Engineer: The target is a DUF2288 domain-containing protein from Gammaproteobacteria: MTDETPVPEDTVRSKIVSETAKVGWRELMREFAGGRTLMVHSELDVIEVAYQLHMDNAALVALWLKADEVRPVSDDEAGLWYEGDRLVWASVVKPWVLVQLAE

The starting antibody Fv, with heavy (HC) and light (LC) chains each numbered sequentially, is: VH: QVQLVQSGAEVKKPGASVKVSCRASGYTFIFDTDSWVRQAPGQGLEWMGWILPIFGFIDYSQKLQGRVTMTTDTSTNTVYMELRTLQSDDTAVYYCARHNGSGSRSDYDYGTNVWGQGTTVTVSS VL: DVVMTQSPLSLPVTLGQPASISCRSSQSLTLSNKITFLNWFQQGPGQSPRRLIYKGSNRSSGVPDRFSGSGSGTDFTLKISRVEAEDVGVYYCMQDLLDPYTFGGGTKVEIK

Backbone model:
């Protein structure tokens, strides 16, 4: 017997939603400097990406990386976002912060 | 500038193991997928597997499952590929390759793909 | 396994003329989001492979614009608009959508 029954899917997604916030990019400079910020392409659902990364879905995460849909925030784009203090959706999947420009 | 430098050629007997190293220079390989590909003499390319150290993900070709192990040493920016229970048809040049070419904050160039110089492994009795 | 079929197997070319290599996969490499998991590599004599094209049509860094990739689904083409002497070697298509990732059999390009 064990109470290590997996957390239901909708509970995990709800927790991710509750931990996702819109912030100015300048507030994430410590995370960026530490190499922990991941850009999520605008066509993806940042909540779904966070969920799949949380679930260690290696195949799907690898596909997103190969597709350039999830990747580290580059120095160039970080500089541009800093200059304008762009708003981003930020979702934490420890140790990562997933970011997606909030249009 | 990213370079991948592999360990030197190996001659092995059937049943032995070989461990090939692949060291990246010029940056940390945190976000890169490191693949291993081999090429038997006069033959085409065969994918062996990949490792993505930052997430701890590893995927081996099912043909080689159980015989291959890939590991990393992030302190030296090195990936290792070990192939066990060698047979003569494992004679090949073994390449490491880094997909999307960047683990550096200053150089996220997703169009970059870098290959090591190759390591010849000869398995003979 | 996804079978990758290249044609032709051998392609003698004339310097300065165009060349074209075909690759066909046994199943679609293009997902519903339109991303295509098809790559092209070139391997010169005695050299390591280098990637020319990724995601079906994107040139890798440092690859001359005379190389172009096209196609989607199961049919793909690599074109060289004007062949140069350095373009000799074996060209491989490769899919990286499904394990095991698989290469085509190769197309040997040589100057006639």
């Amino acid at each position: 017997m064990t109470d290590e029954t997996p957390v239901p899917e909708d509970t995990v997604r709800s927790k991710i939603v509750s931990e996702t916030a819109k912030v100015g990019w300048r507030e994430l400079m410590r995370e960026f400097a530490g190499g922990r910020t991941l850009m999520v392409h605008s066509e993806l659902d940042v909540i779904e990406v966070a969920y799949q990364l949380h679930m260690d879905n290696a195949a799907l995460v690898a596909l997103w990386l190969k597709a350039d849909e999830v990747r580290p925030v580059s120095d160039d784009e970080a500089g541009l976002w800093y200059e304008g203090d762009r708003l981003v959706w930020a979702s934490v999947v420890k140790p990562w912060v997933l970011v997606q420009l909030a249009e | 500038q990213v370079q991948l430098v592999q360990s030197g050629a190996e001659v092995k007997k059937p049943g032995a193991s070989v461990k090939v190293s692949c060291r990246a220079s010029g940056y940390t390989f945190i976000f890169d997928t490191d693949s291993w590909v081999r090429q038997a003499p006069g033959q085409g390319l065969e994918w062996m597997g990949w490792i993505l150290p930052i997430f701890g993900f590893i995927d081996y070709s099912q043909k080689l499952q159980g015989r291959v192990t890939m590991t990393t040493d992030t302190s030296t920016n090195t990936v290792y590929m070990e192939l066990r229970t060698l047979q003569s048809d494992d004679t090949a040049v073994y390449y490491c390759a880094r997909h999307n070419g960047s683990g550096s904050r200053s150089d996220y160039d997703y169009g970059t793909n870098v290959w090591g110089q190759g390591t010849t492994v000869t398995v003979s009795s | 396994d996804v079978v990758m079929t290249q044609s032709p197997l051998s392609l003698p070319v004339t310097l300065g003329q165009p060349a074209s290599i075909s690759c066909r996969s046994s199943q679609s490499l293009t997902l519903s989001n339109k991303i295509t998991f098809l790559n092209w590599f070139q391997q010169g004599p005695g050299q390591s492979p280098r990637r020319l094209i990724y995601k079906g049509s994107n040139r890798s860094s440092g690859v001359p614009d005379r190389f172009s990739g096209s196609g989607s689904g199961t049919d793909f083409t690599l074109k060289i608009s004007r062949v140069e002497a350095e373009d000799v070697g074996v060209y491989y298509c490769m899919q990286d959508l499904l394990d095991p990732y698989t290469f085509g059999g190769g197309t040997k390009v040589e100057i006639k």

Analyst: All structures and outcomes here are computed predictions, not assay measurements.

Engineer: How is binding affected by LC Asp96Gly, in CDR-L3?

Analyst: The starting template has no reliable pose, so Asp96's partners are unknown. The predicted effect is negative. The mutant's pose is uncertain too, leaving the cause open.

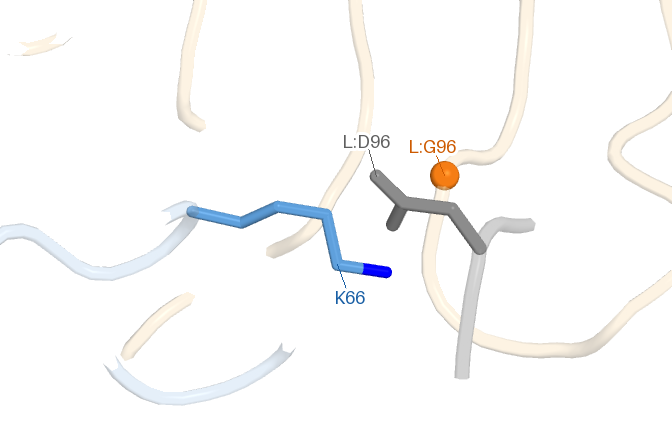
LC Asp96Gly near target Lys66, with the old side chain gray, the new orange and target residues blue. In every panel, a dashed line is a polar contact in that particular model; a bond that most other predictions lack is treated as absent in the text.

Engineer: Is binding lower or higher after HC Phe57Leu/Arg105Ser, in CDR-H2 and CDR-H3?

Analyst: Neither; it is predicted to be essentially the same. Contacts are unreliable both before and after.

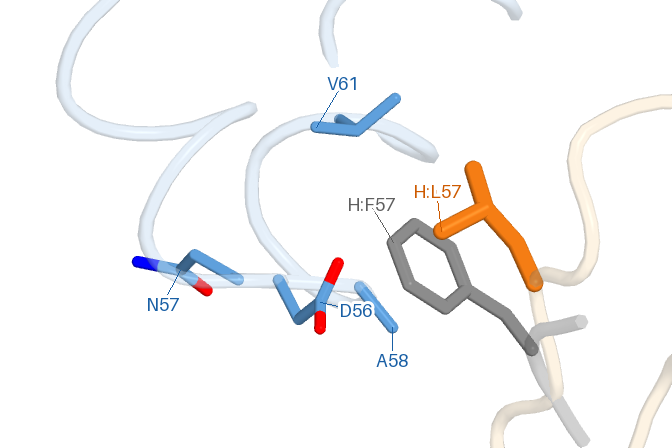
HC Phe57Leu near target Asp56, Ala58 and Val61.

Engineer: What happens with HC Phe31Thr/Ser106Ala/Tyr108Val plus LC Asp96Leu?

Analyst: Predicted binding gets weaker. Two aromatic rings and a charge go at once, and with no dependable pose, no single edit can be blamed.

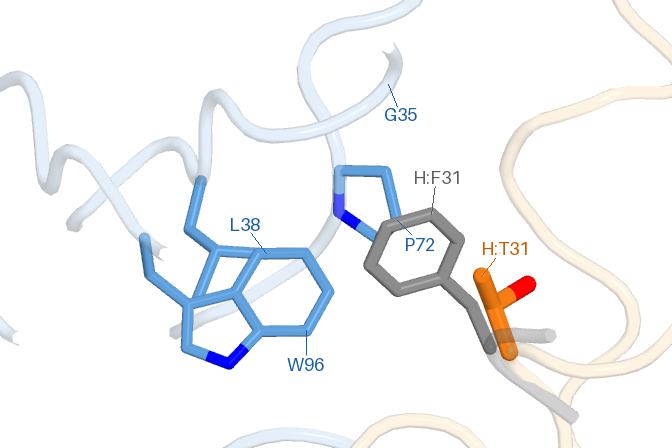
HC Phe31Thr near target Leu38, Pro72 and Trp96.

Engineer: What would you expect from HC Tyr108Phe, in CDR-H3?

Analyst: Roughly unchanged binding. Only a hydroxyl is removed, and the pose stays unresolved.

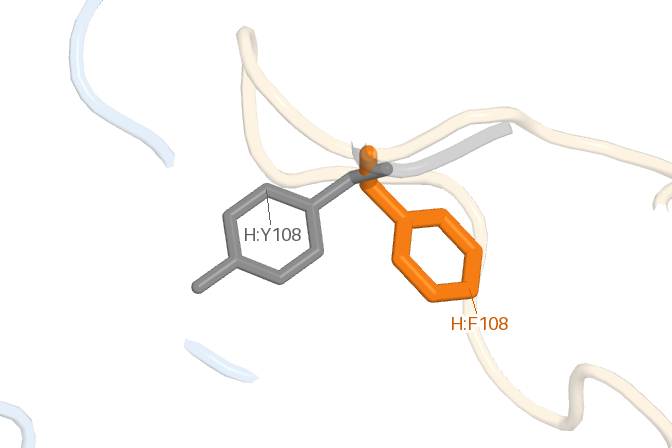
HC Tyr108Phe, with the old binder laid onto the new pose and no target residue close enough to draw.

Engineer: Would LC Lys55Asn, in CDR-L2, make a stronger or weaker binder?

Analyst: Weaker, by prediction. The positive charge may matter, but neither pose is firm enough to tell.

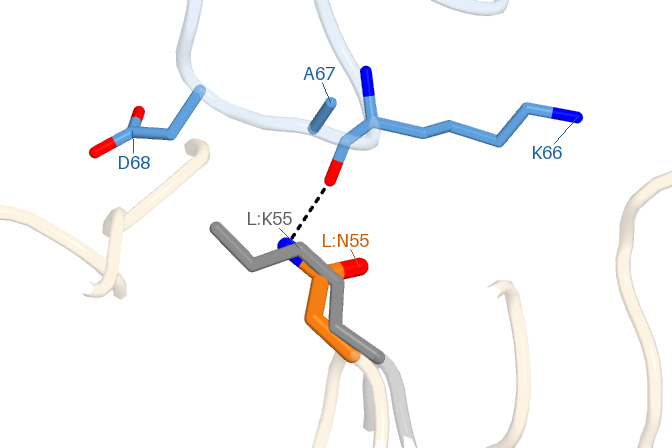
LC Lys55Asn near target Lys66, Ala67 and Asp68.

Engineer: How is binding affected by HC Phe57Tyr alone?

Analyst: Positively, in the model, and this becomes the template. A credible pose emerges, with Tyr57 packing against target Asp56, Ala58 and Val61 and hydrogen-bonding to Asp56. Tyrosine probably suits this junction of loop and helix by offering both a ring and a polar tip.

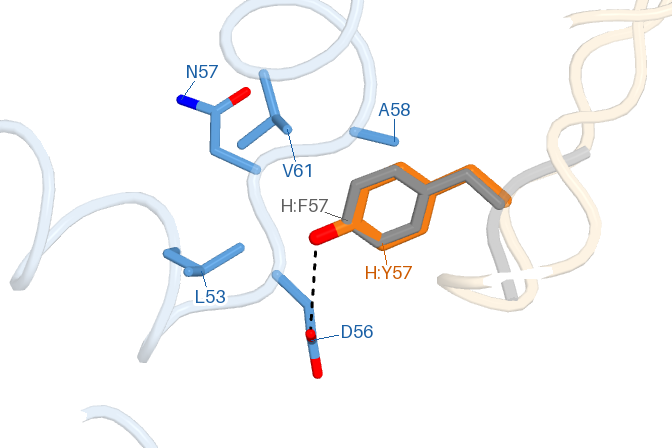
HC Phe57Tyr with target Asp56, Ala58 and Val61.

Engineer: LC Leu31, in CDR-L1, only grazes target Leu63. Is binding lower or higher after Leu31Phe?

Analyst: Predicted binding is much higher, and the edit stays. Phe31 lies against target Leu60, Leu63, Trp64 and Ala67, apparently covering a hydrophobic helix face that leucine hardly reaches. Salt bridges also form from LC Lys34 to target Glu43 and LC Asp96 to target Lys66, while LC Asn33 loses its hydrogen bond to target Glu69.

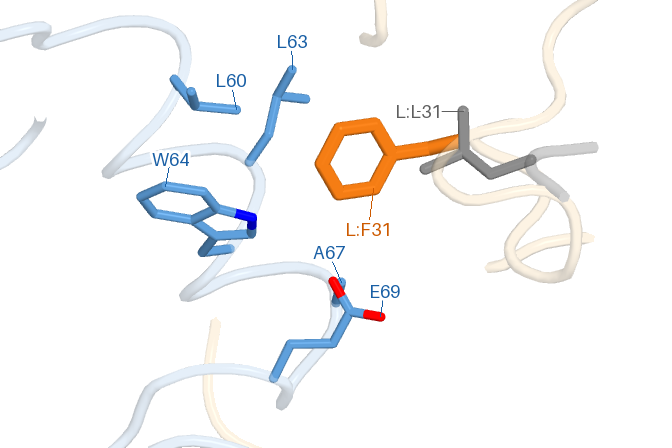
LC Leu31Phe with target Leu60, Leu63, Trp64 and Ala67.

Engineer: HC Phe55, in CDR-H2, rests on target Leu53, Val61, Leu65 and Trp96. What happens with Phe55Val?

Analyst: Predicted binding gets far weaker, and the pose becomes unreliable. Valine is hydrophobic but probably too short to span that patch.

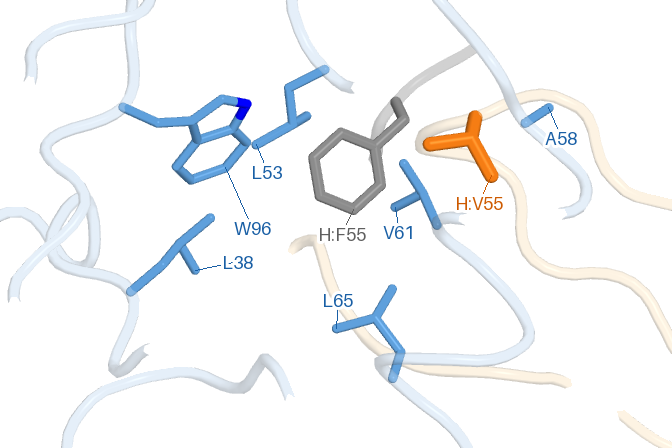
HC Phe55Val with target Leu53, Val61, Leu65 and Trp96.

Engineer: HC Ser102, in CDR-H3, brushes target Leu65, Asp68 and Arg71. What would you expect from Ser102Gly?

Analyst: Expect roughly unchanged binding. Glycine skims target Leu65, Arg71 and Pro72, so the serine seems to contribute little. The template keeps it.

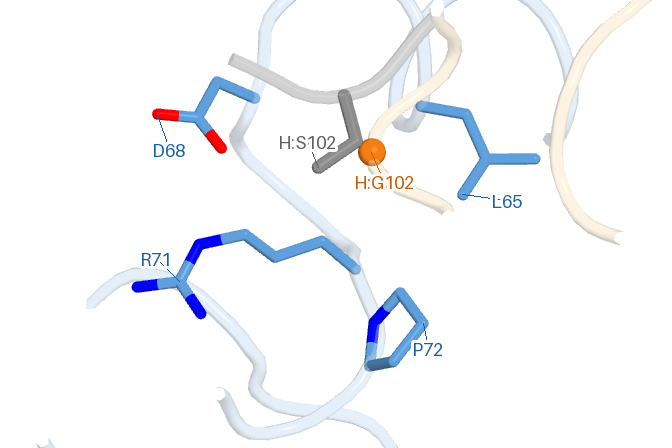
HC Ser102Gly with target Leu65, Asp68, Arg71 and Pro72.

Engineer: LC Phe31 covers the helix face around target Trp64. Would Phe31Gln give a stronger or weaker binder?

Analyst: Much weaker, as modelled. Glutamine makes no lasting contact, presumably being too polar for that surface. The HC Tyr57 hydrogen bond, HC Phe55's packing on target Val61 and the LC Lys34 salt bridge also go. New salt bridges to target Asp68 and Asp75 don't compensate.

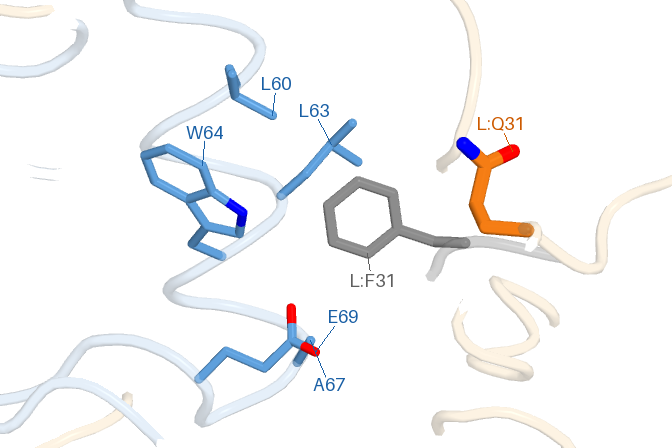
LC Phe31Gln with target Leu60, Leu63, Trp64 and Ala67.

Engineer: How is binding affected by HC Trp50Tyr/Leu52Met/Tyr57Asn/Gly101Thr?

Analyst: In the template, Trp50 packs against target Ala58 and Ala62, Tyr57 bonds to target Asp56, and Leu52 and Gly101 graze target Leu65. The predicted effect is strongly negative, with no trustworthy pose left. Shrinking two packing residues is a plausible cause, but the edits can't be separated.

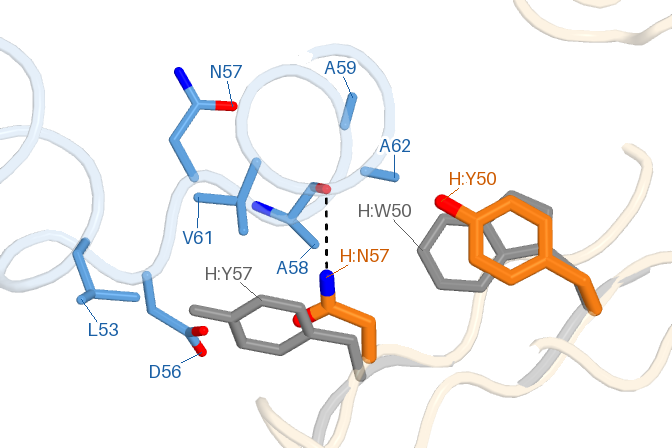
HC Tyr57Asn and Trp50Tyr with target Asp56, Ala58, Val61 and Ala62.

Engineer: Is binding lower or higher after HC Leu52Ile, given that light touch on target Leu65?

Analyst: Neither; the prediction is about level, so leucine stays. Isoleucine packs against target Ala62 and Leu65, and HC Ser102 gains a hydrogen bond to target Asp68. Lost contacts from HC Phe29 to target Pro72 and LC Lys55 to the target Lys66 backbone may offset that.

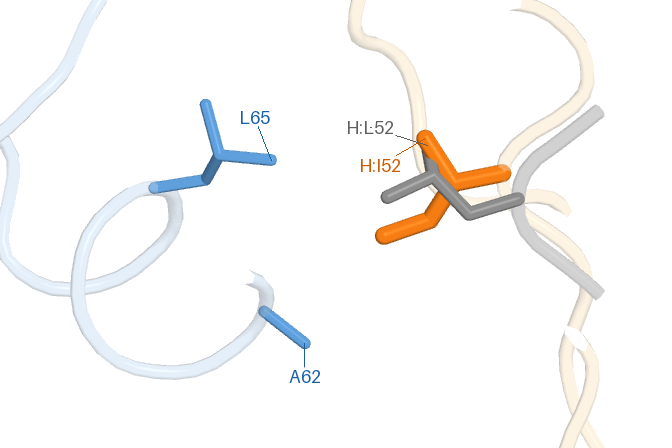
HC Leu52Ile with target Ala62 and Leu65.

Engineer: LC Lys34, in CDR-L1, forms a salt bridge with target Glu43. What happens with Lys34Ser?

Analyst: Nothing much in the prediction, and lysine stays. Serine holds no steady contact, so the bridge seems dispensable, perhaps because water competes for these charges.

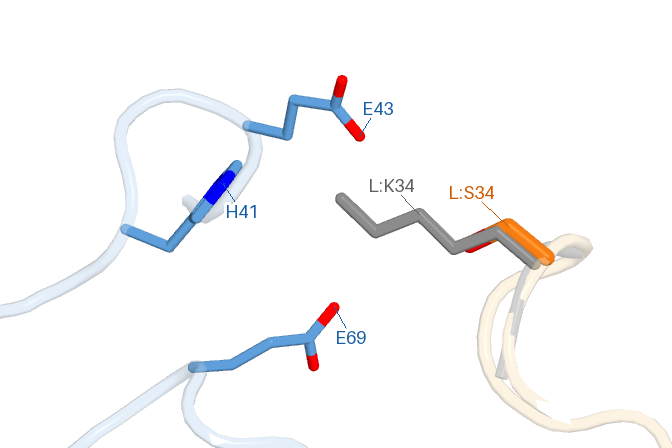
LC Lys34Ser with target His41, Glu43 and Glu69.

Engineer: HC Phe55 sits on its hydrophobic patch, and HC Ser104 against target Arg71. What would you expect from Phe55Tyr/Ser104Tyr?

Analyst: Expect much weaker binding. Tyr104 packs against target Pro72 and makes a backbone hydrogen bond with Asp75. Tyr55, however, leaves target Leu65 and Trp96 for Asp56 and Ala58, while HC Tyr57 loses Asp56 and Val61. The patch may reject a hydroxyl, though either edit could be responsible.

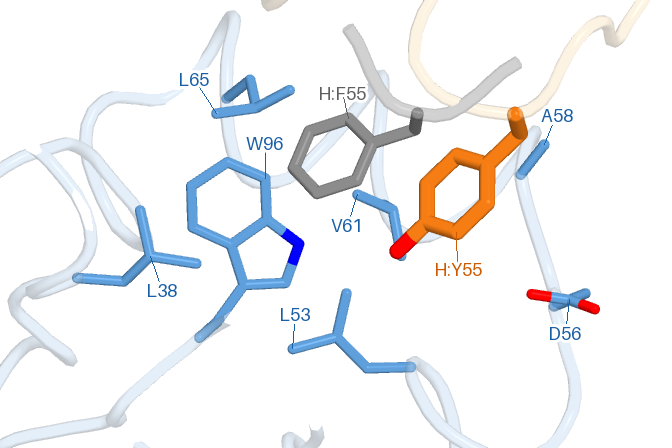
HC Phe55Tyr with target Leu53, Asp56, Ala58, Val61, Leu65 and Trp96.

Engineer: HC Tyr57 both packs and hydrogen-bonds at target Asp56. Would Tyr57Leu give a stronger or weaker binder?

Analyst: Weaker, by prediction, despite new salt bridges elsewhere. Leucine still packs against target Asp56, Ala58 and Val61 but cannot make the side-chain hydrogen bond. Since phenylalanine also trails tyrosine, the hydroxyl is the likely advantage.

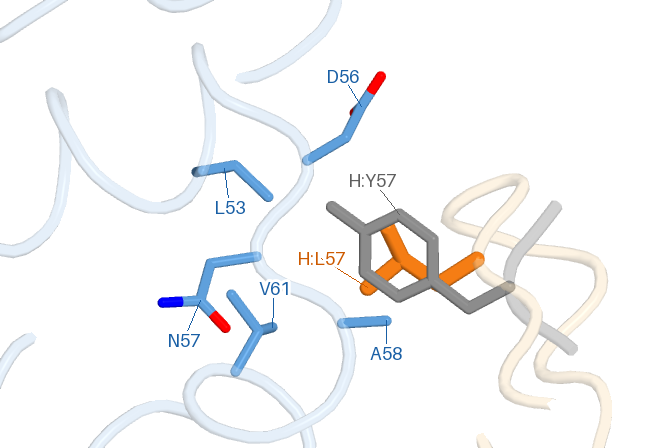
HC Tyr57Leu with target Asp56, Ala58 and Val61.

Engineer: HC Ile30, in CDR-H1, and Gly111, in CDR-H3, have no stable contacts. How is binding affected by Ile30Lys/Gly111Lys?

Analyst: Positively, in the model, and both join the template. Lys30 just grazes target Gly34 and Gly35, and Lys111 has no steady partner. HC Phe55 gains packing on target Leu38, and HC Tyr110 on target Lys66. Positive charge may suit this acidic target, but the lysines' own contacts don't explain the gain.

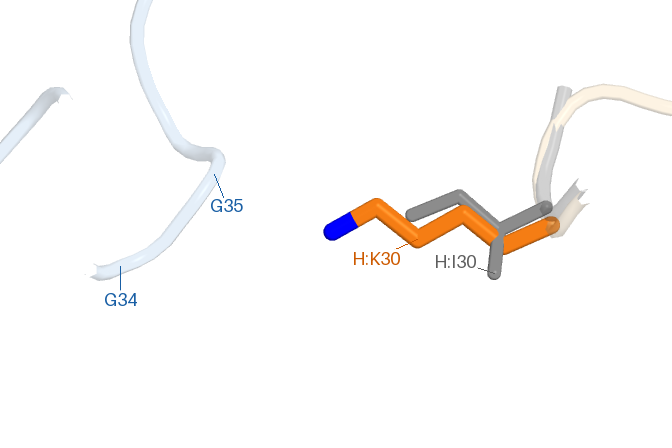
HC Ile30Lys with target Gly34 and Gly35.

Engineer: Is binding lower or higher after HC His99Glu/Ser102Gly/Ser104Thr plus LC Gly56Ala?

Analyst: In this template, Ser102 hydrogen-bonds to target Asp68, Ser104 brushes target Ser74 and Asp75, and the other two lack steady contacts. Predicted binding is higher, and all four edits are kept. Thr104 makes a backbone hydrogen bond with target Asp75, Glu99 grazes Lys66, Gly102 grazes Pro72, and Ala56 still has no partner.

HC Lys111 now forms a salt bridge with target Asp68, perhaps replacing Ser102, and HC Leu52 packs against target Leu65, though the previous mutant's added packing disappears. No single edit can take the credit.

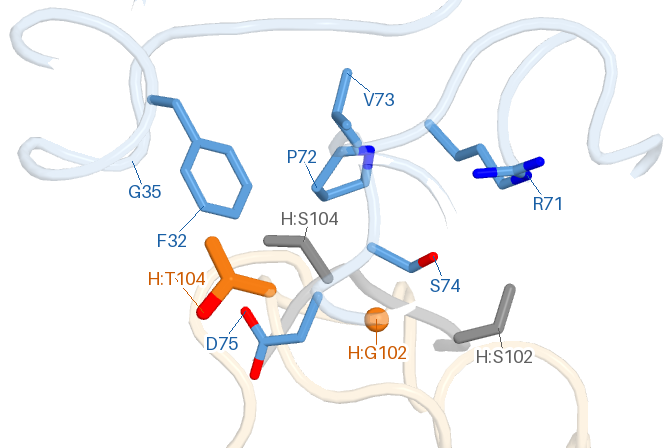
HC Ser104Thr and Ser102Gly with target Arg71, Pro72, Ser74 and Asp75.

Engineer: Which design is best overall?

Analyst: That one, carrying HC Ile30Lys/Phe57Tyr/His99Glu/Ser102Gly/Ser104Thr/Gly111Lys and LC Leu31Phe/Gly56Ala. It has a confident interface and is predicted to bind far better than the start.

Its sequence is: VH: QVQLVQSGAEVKKPGASVKVSCRASGYTFKFDTDSWVRQAPGQGLEWMGWILPIFGYIDYSQKLQGRVTMTTDTSTNTVYMELRTLQSDDTAVYYCARENGGGTRSDYDYKTNVWGQGTTVTVSS VL: DVVMTQSPLSLPVTLGQPASISCRSSQSLTFSNKITFLNWFQQGPGQSPRRLIYKASNRSSGVPDRFSGSGSGTDFTLKISRVEAEDVGVYYCMQDLLDPYTFGGGTKVEIK

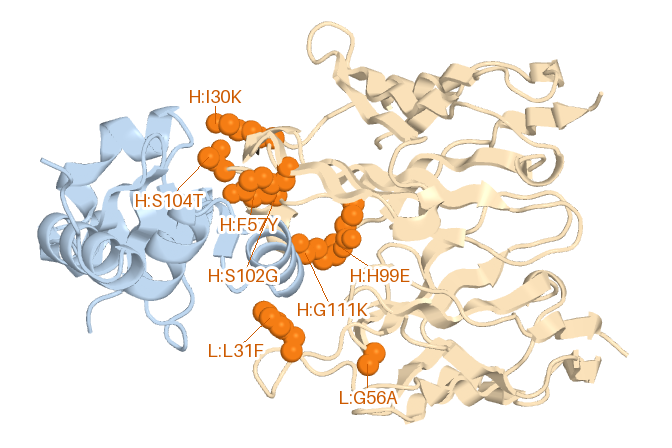
The whole final complex, with the target pale blue, the binder pale orange and side chains that differ from the start as orange spheres.

Engineer: What does this target want from a binder?

Analyst: The predictions favor aromatic side chains on both sides of the target helix running from Ala58 to Ala67. LC position 31 wants phenylalanine against target Leu60, Leu63, Trp64 and Ala67. HC position 55 wants it against target Leu53, Val61, Leu65 and Trp96, and HC position 57 wants tyrosine to reach target Asp56. HC Phe31 and Trp50 add packing, though neither is varied alone.

Polar contacts complete the modelled interface: LC Asp96 pairs with target Lys66, LC Lys55 and HC Lys111 with target Asp68, and HC Thr104 with the target Asp75 backbone. HC positions 52 and 102 and LC position 34 tolerate the substitutions tried singly.

The predictions argue against shrinking the main aromatic residues, putting polar groups on the hydrophobic patches, or removing the charges at LC Asp96 and Lys55. Extra salt bridges don't appear to make up for lost hydrophobic packing.